# Interface edits in a minibinder against an isochorismatase-like protein

The starting design is a 70-residue minibinder that rests its first and third helices on a largely loop-built surface of an isochorismatase-like domain-containing protein from Peptoniphilaceae. None of these binders has been made or assayed; structures and binding effects alike are predictions.

Target sequence: MDISKSALILIDLQNGVTAVELNPHKAIQIIEKANHLINKFREENGFIVFVRTAFIDNKDILPADKKLRSLSDVKESFDQIDNRLSIRQNDYIVTKRGFSAFFGTDLDLELRRHGIENLVFAGVSTHIGIDTSAKDGYQLNYNIYFIEDAISAPKEKQHEFIVKEIFPLYGKVIKTEDLILD

Starting design: NPLLIFYKEALEYAEEKIAGLEGEKKEEAQKLYDEAMALFEPMEEKGYGASSEDYNAFLDKLKELQKAAN

This is the structural model for those sequences.
């Protein structure tokens, strides 16, 4: 896989998700593996995408001005990217409001602008955000890769079924080390 | 709402774990489950209208529940 033509798609590694018990892979493990992947992609000029799910009553995004003016002291908002991730100020962040990272976002446009051919998925949840985003990517003619040991769900059996029976139908299932050592 | 689905699945998993508990540990976990559901149900009704404060209060309780159910 040519990482310079690849995007690392990190689904919903945000405070409201990583604070919850995940199975079979725990949040701390996923964050550690995600940081190894981020480092690999930065070294090899890959594209990194941080995806978060956010719902604001009368806003489409988290408005910094409105939060500041409200004087909210919520330091670790549920929709904020987990600060244990190696995110940088100018990294690309996608805000989704549905299951798929592509639905109602500019993700496909940005992937095309960067000459991306391969999508590499990590994050939460195996059977919801990961599966739906990857299927959209598949239908848009991207090659799909799943980092199974950096993907997790609330229930282990849902993760196991999707990884073993569904992901192989349209993508390649690999582990973090398979990509790092390649 | 993918986050509410995610939280509902986490609550269901905790409930399954509670079914395997006995005695005082089960009673404590059941109380926390009932409290978490009381915070979750209004959020589910509000949908996109749920505030950051609603989510944070629920998440604090869910974390207590998950710890008690383990």
């Amino acid at each position: 896989m040519d990482i310079s033509k690849s995007a690392l798609i990190l689904i919903d590694l945000q405070n409201g998700v990583t604070a919850v018990e995940l199975n079979p892979h725990k949040a701390i493990q996923i964050i550690e593996k995600a940081n190894h992947l981020i480092n690999k992609f930065r070294e090899e000029n890959g594209f990194i995408v941080f995806v978060r799910t956010a719902f604001i009553d009368n806003k489409d995004i988290l408005p910094a001005d409105k939060k500041l003016r409200s004087l909210s002291d919520v330091k670790e908002s549920f929709d904020q990217i987990d600060n244990r991730l190696s995110i940088r100020q100018n990294d690309y962040i996608v805000t989704k409001r549905g299951f798929s990272a592509f639905f109602g976002t500019d993700l496909d446009l940005e992937l095309r602008r960067h000459g991306i051919e391969n999508l590499v998925f990590a994050g939460v949840s195996t059977h919801i955000g990961i599966d739906t985003s990857a299927k959209d990517g598949y239908q848009l003619n991207y090659n799909i890769y799943f980092i199974e040991d950096a993907i997790s769900a609330p229930k282990e059996k849902q993760h196991e079924f999707i990884v073993k029976e569904i992901f192989p139908l349209y993508g390649k299932v690999i582990k973090t080390e398979d990509l790092i050592l390649d | 709402n993918p986050l509410l689905i995610f939280y509902k699945e986490a609550l269901e998993y905790a409930e399954e774990k509670i079914a395997g508990l006995e005695g005082e540990k089960k009673e404590e976990a059941q109380k926390l489950y009932d409290e978490a559901m009381a915070l979750f149900e209004p959020m589910e009704e509000k949908g996109y209208g749920a505030s950051s404060e609603d989510y944070n209060a629920f998440l604090d309780k869910l974390k207590e529940l998950q710890k008690a159910a383990n």

On helix 1, Leu3 lies against target Thr53, Phe55 and Phe78, while Phe6 occupies a hydrophobic pocket formed by target Val17, Val20, Leu22, Val124 and Pro154. Helix 3 runs from target Phe78 to target Glu21. Residues belong to the binder unless marked as the target's. Each design modifies the running best, initially the starting design, and its edits share the outcome.

## Phenylalanine 6 to arginine, glutamate 16 to tyrosine

For the Arg6/Tyr16 variant, we expect far weaker binding than the running best's. No reliable pose emerges, but burying arginine's charge in the hydrophobic pocket is probably costly.

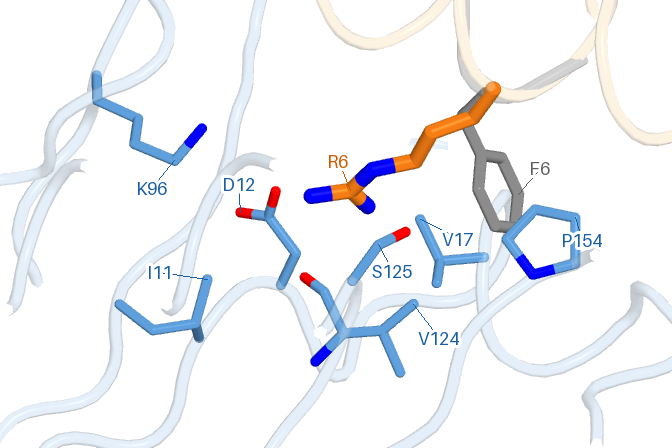
Phenylalanine 6 (gray) to arginine (orange), overlaid on the earlier pose, with target Val17, Val124 and Pro154 (blue). These views use one predicted model apiece and draw its polar contacts as dashes; the text counts only contacts that most of the models share.

## Phenylalanine 6 to tyrosine, leucine 59 to phenylalanine

In the Tyr6/Phe59 variant, predicted recognition of the target is poorer. Tyr6 keeps the pocket contacts and hydrogen-bonds to the target's Val17 backbone, and Phe59 reaches more surface than leucine. However, Ser52 and Leu62 lose their packing, and burying a hydroxyl may cost more than its bond repays.

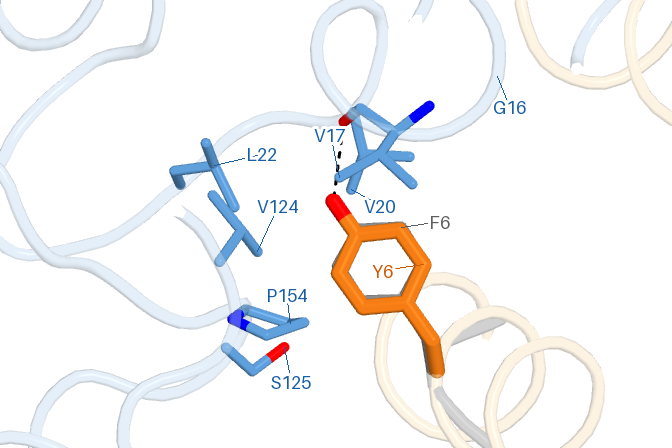
Phenylalanine 6 to tyrosine, with target Val17, Val20 and Leu22.

## Glutamate 9 to isoleucine, glutamine 66 to aspartate

The sequence containing Ile9 and Asp66 is predicted to bind more loosely. Isoleucine cannot make glutamate's hydrogen bonds to target His127 and Gln158. Asp66 trades a bond to the target's Glu21 backbone for likely repulsion from that residue's carboxylate.

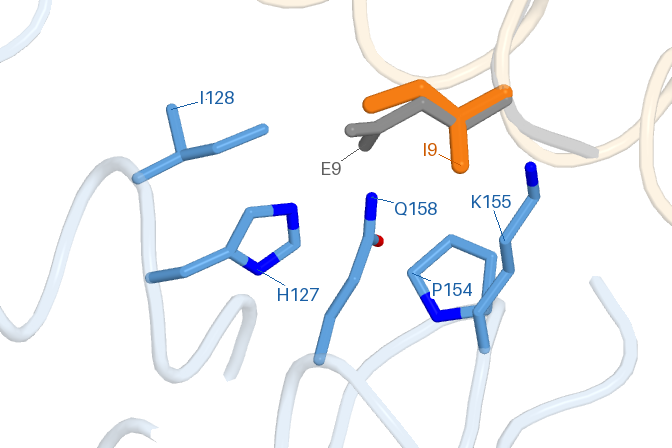
Glutamate 9 to isoleucine, with target His127 and Gln158.

## Leucine 3 to proline, leucine 62 to valine

Against the running best, Pro3 and Val62 are predicted to give a poorer binder. Proline keeps leucine's partners, but the shorter Val62 no longer reaches target Val20, and Tyr48 loses its hydrogen bond to the target's Arg97 backbone.

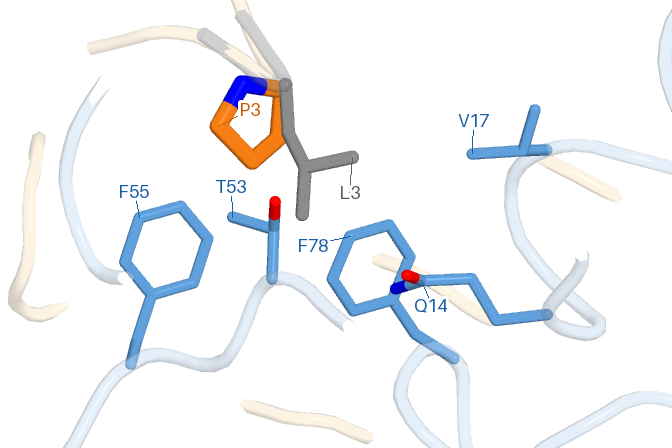
Leucine 3 to proline, with target Thr53, Phe55 and Phe78.

## Isoleucine 5 to leucine, phenylalanine 6 to asparagine

Leu5 with Asn6 is predicted to reduce affinity. The complex cannot be placed with confidence. The edit beside target Phe99 is conservative, so the likelier cause is small, polar asparagine replacing the ring in the pocket.

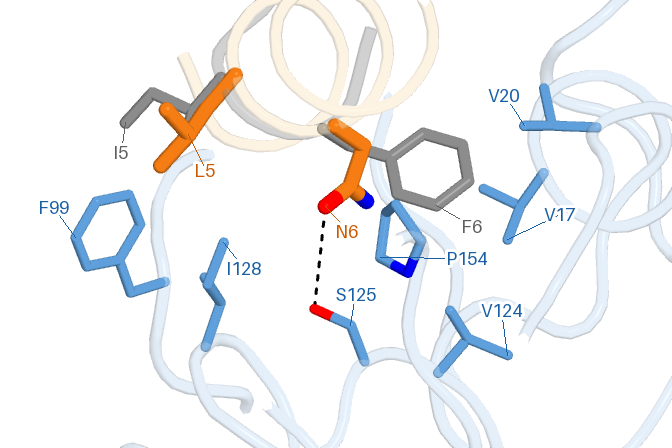
Isoleucine 5 to leucine and phenylalanine 6 to asparagine, with target Phe99 and Val17.

## Tyrosine 13 to histidine, serine 52 to proline

His13 and Pro52 make modelled binding stronger, and this design becomes the running best. Histidine lies against target Lys155 as tyrosine did, while position 52 shifts from target Phe78 to target Ile56. Proline may steady the start of helix 3, though the contacts alone do not explain the gain.

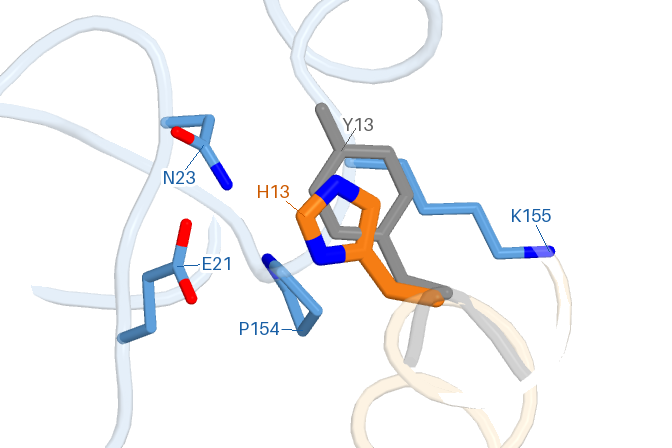
Tyrosine 13 to histidine, with target Glu21 and Lys155.

## Phenylalanine 6 to tyrosine, tyrosine 7 to histidine, glutamate 12 to phenylalanine

With Tyr6, His7 and Phe12, we expect much weaker binding. No dependable pose results. The edits remove Glu12's salt bridge to target Lys155, and may disturb both the pocket and Tyr7's hydrogen bond to the target's Gly16 backbone.

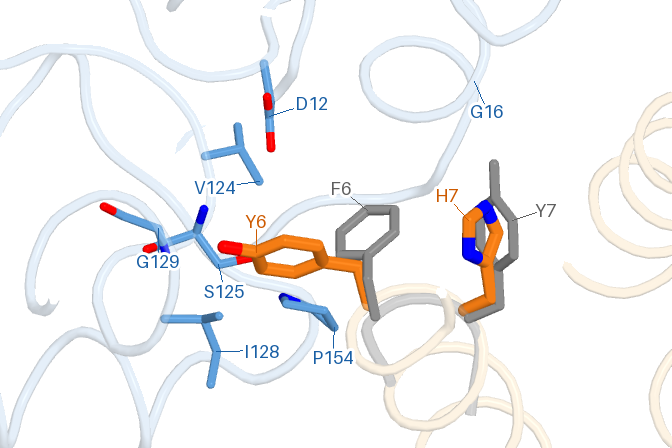
Phenylalanine 6 to tyrosine and tyrosine 7 to histidine, overlaid on the earlier pose, with target Gly16 and Val124.

## Leucine 3 to phenylalanine, glycine 49 to arginine, tyrosine 55 to threonine

Computed recognition is poorer in the Phe3/Arg49/Thr55 variant. Phe3 adds contacts with target Gln14 and Val17, and Thr55 stays on target Phe78, but Pro52 and Leu59 lose packing. Arg49 only grazes target Asp60 and may constrain a loop that glycine leaves flexible.

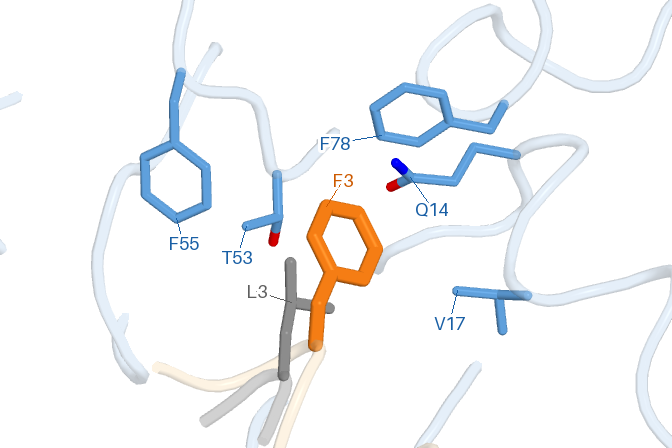
Leucine 3 to phenylalanine, with target Gln14, Val17 and Phe55.

## Leucine 3 to phenylalanine, phenylalanine 6 to leucine, glutamate 22 to serine

The sequence containing Phe3, Leu6 and Ser22 is predicted to bind about as tightly as the running best, and is not carried forward. Leu6 retains target Val17, Val20 and Pro154, suggesting that a smaller hydrophobe can serve the pocket. Phe3 exchanges target Phe55 for target Gln14, and position 22 stays off the interface.

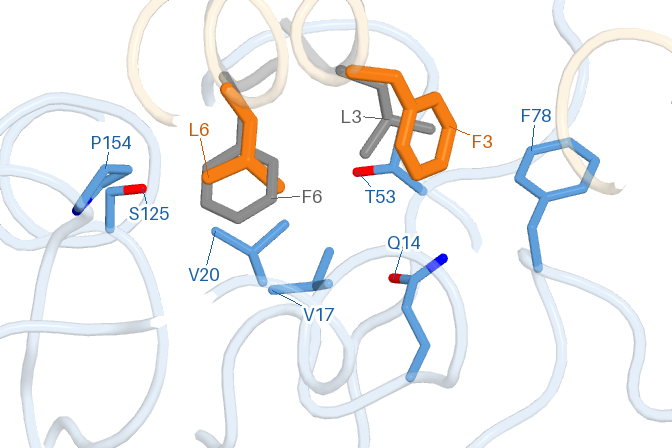
Leucine 3 to phenylalanine and phenylalanine 6 to leucine, with target Gln14, Val17 and Val20.

## Leucine 3 to phenylalanine, histidine 13 to alanine

Phe3 with Ala13 is expected to leave a poorer binder. The ring again reaches target Gln14, but alanine scarcely meets target Lys155, and the running best's salt bridge from Glu16 to that lysine disappears. These losses may outweigh the added packing.

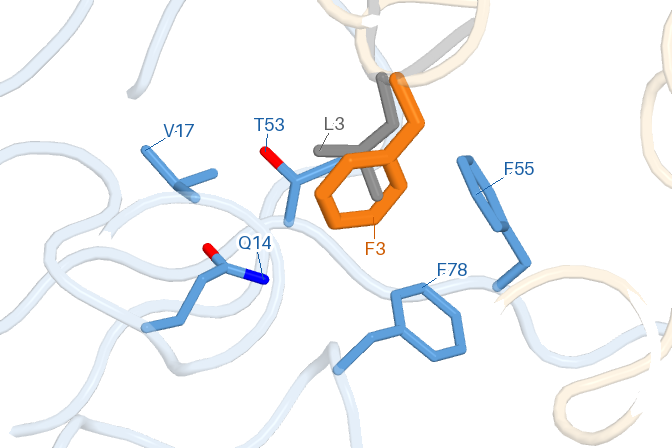
Leucine 3 to phenylalanine, with target Gln14, Thr53 and Phe78.

## Isoleucine 5 to leucine, tyrosine 7 to methionine, leucine 59 to tyrosine

Leu5, Met7 and Tyr59 are predicted to reduce affinity greatly. Leu5 and Tyr59 both gain partners, but Met7 loses tyrosine's hold on target Gly16 and Val20, and Gln66 loses its backbone bond to target Glu21. Extra packing apparently cannot replace these interactions.

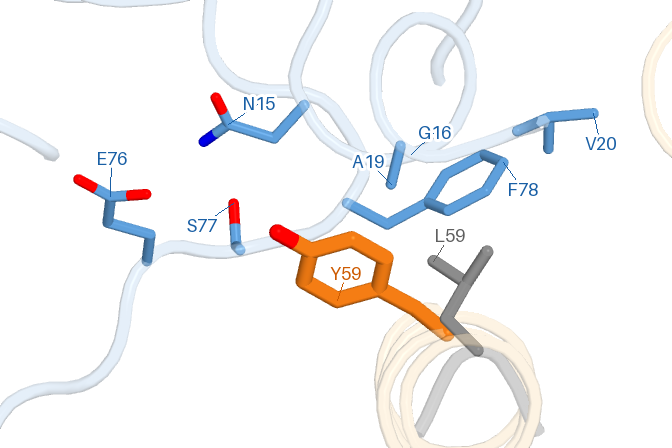
Leucine 59 to tyrosine, with target Asn15, Gly16, Ala19 and Phe78.

## Alanine 10 to glutamate, glutamate 53 to arginine

Glu10 and Arg53 make predicted binding weaker. Although Arg53 forms a salt bridge with target Asp65, Glu10 presses a charged side chain against nonpolar target Val20 and Pro154, which alanine only brushes. It may also crowd Tyr7, which leaves that valine.

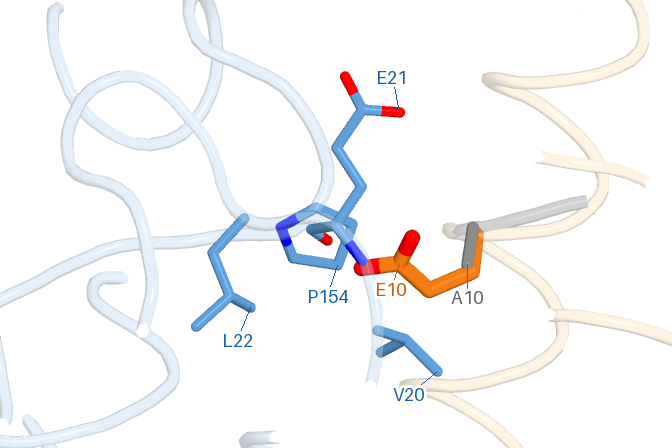
Alanine 10 to glutamate, with target Val20 and Pro154.

## Asparagine 1 to aspartate, tyrosine 55 to asparagine, leucine 62 to isoleucine

For the Asp1/Asn55/Ile62 variant, we expect weaker binding. Positions 1 and 62 release target Phe55 and Val20, respectively. Asn55 still meets target Phe78 but probably offers it less nonpolar surface.

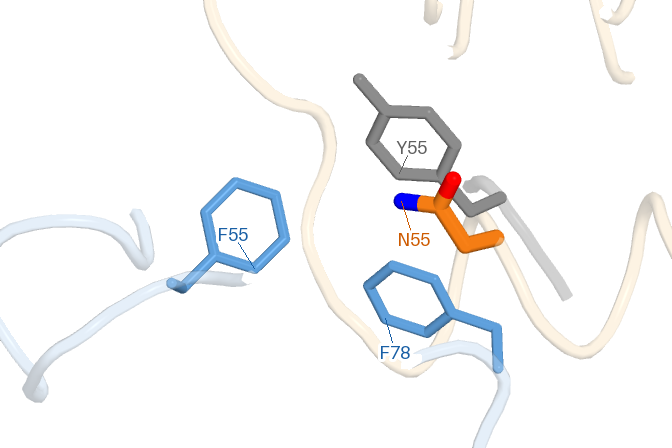
Tyrosine 55 to asparagine, with target Phe55 and Phe78.

## Leucine 3 to arginine, tyrosine 7 to valine

In the Arg3/Val7 variant, modelled recognition is far poorer. The pose is uncertain, but arginine would bring charge into a largely hydrophobic patch, and valine lacks tyrosine's reach and hydroxyl.

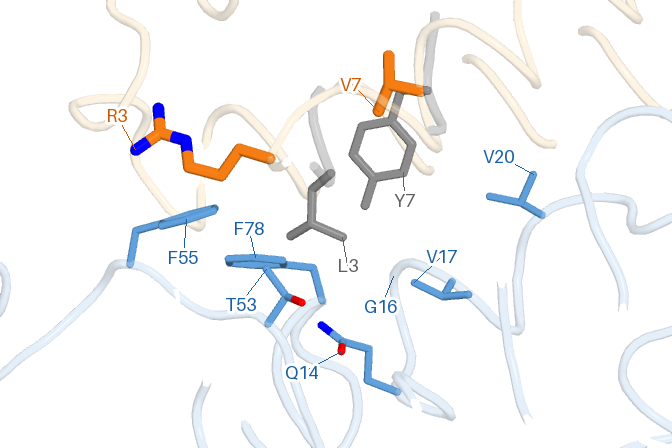
Leucine 3 to arginine and tyrosine 7 to valine, overlaid on the earlier pose, with target Gly16, Phe55 and Phe78.

## Asparagine 1 to serine, phenylalanine 6 to isoleucine, tyrosine 7 to leucine

The sequence containing Ser1, Ile6 and Leu7 is predicted to bind more loosely. Ser1 leaves target Phe55, and Leu7 loses the bond to target Gly16. In the pocket, Ile6 keeps only target Val20, perhaps because its β-branched shape fits poorly.

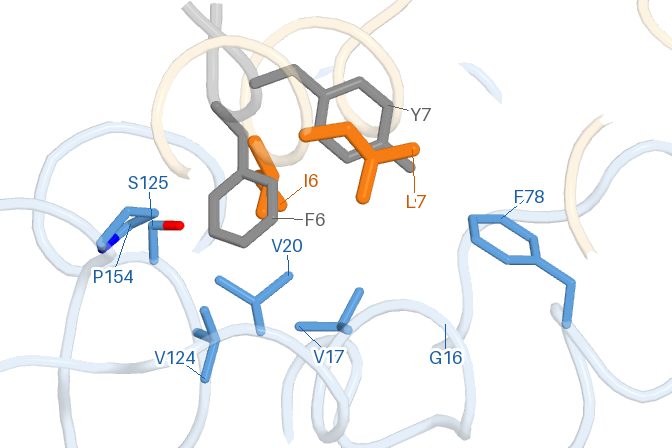
Phenylalanine 6 to isoleucine and tyrosine 7 to leucine, with target Gly16 and Val20.

## Glutamate 9 to phenylalanine, glutamate 16 to leucine, asparagine 70 to serine

Phe9, Leu16 and Ser70 are predicted to yield a poorer binder. Phe9 lies against target His127 and Gln158 without glutamate's hydrogen bonds, Leu16 forfeits the salt bridge to target Lys155, and Ser70 loses a marginal contact. This edge of the site seems to prefer polar partners.

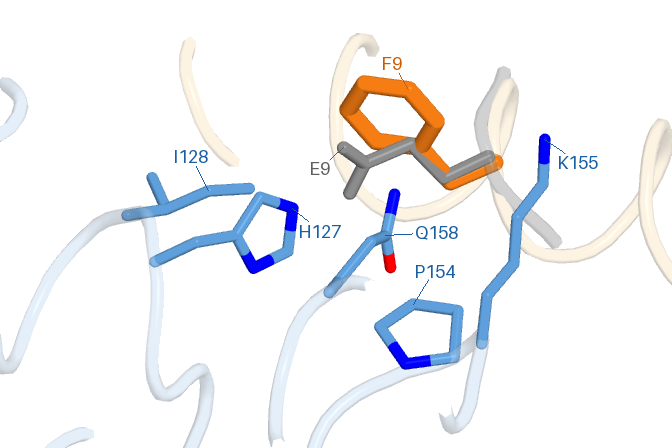
Glutamate 9 to phenylalanine, with target His127, Ile128 and Gln158.

## Leucine 3 to phenylalanine, tyrosine 55 to valine

Phe3 with Val55 is predicted to enhance affinity, giving a new running best. Phe3 gains target Gln14 and Val17 and leaves target Phe78, while Val55 touches both target Phe55 and Phe78. Tyr48 regains its backbone bond to target Arg97. Since earlier Phe3 designs bring no gain, the ring may need a compact, nonpolar neighbor.

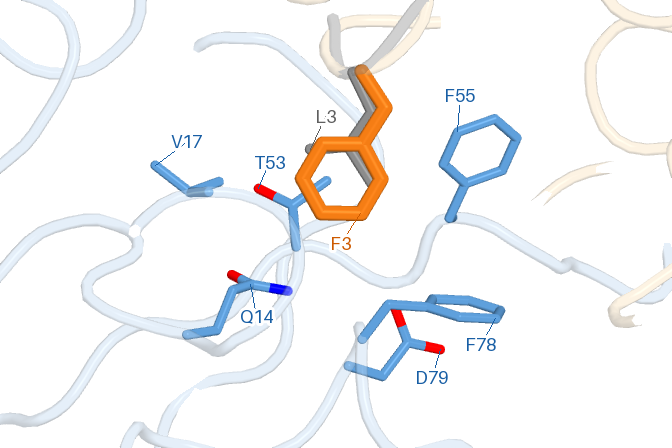
Leucine 3 to phenylalanine, with target Gln14, Val17, Thr53 and Phe55.

## Phenylalanine 6 to leucine, histidine 13 to alanine, lysine 63 to methionine

Leu6, Ala13 and Met63 make computed binding stronger, and all three are kept. Leu6 and Ala13 touch less of the target than their predecessors, but Met63 settles on target Ala19, which lysine only skims. Gln66 adds a bond to that alanine's backbone, and Tyr7 regains target Val20. These gains plausibly outweigh the losses, which include Glu16's salt bridge.

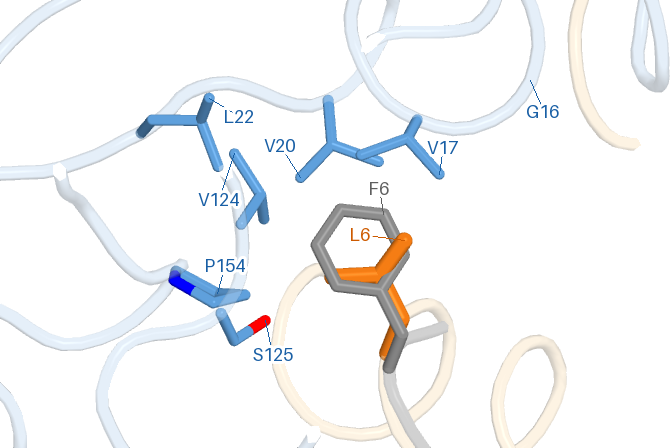
Phenylalanine 6 to leucine, with target Val17, Val20 and Pro154.

## The accumulated edits

This last design is the best overall, with predicted binding far stronger than the starting design's. It carries Phe3, Leu6, Ala13, Pro52, Val55 and Met63.

Final design: NPFLILYKEALEAAEEKIAGLEGEKKEEAQKLYDEAMALFEPMEEKGYGASPEDVNAFLDKLMELQKAAN

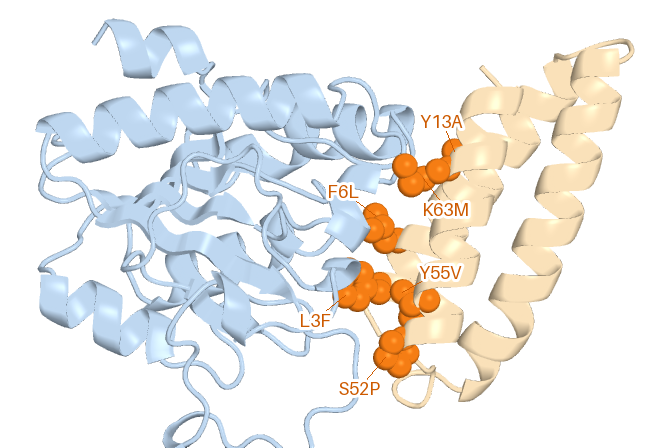
The final complex, with the target pale blue, the binder pale orange and side chains that differ from the start as orange spheres.

The predictions favor a hydrophobic center on helix 1: phenylalanine or leucine at position 6 against target Val17, Val20 and Pro154, and Phe3, paired with Val55 on helix 3, against the target's Phe55 patch. Around it they favor polar anchors: Tyr7 to the target's Gly16 backbone, Glu9 to target His127, Glu12 to target Lys155, and Lys17 and Gln66 to target Glu21. Pro52 and Met63 extend the nonpolar contact along helix 3.

Although no edit is tested alone, the predictions argue against charge at positions 3, 6 and 10, polar groups in the pocket, an acid beside target Glu21, and replacing Tyr7 or Glu9. They also give no support to larger rings at position 59, where added contacts accompany weaker modelled binding.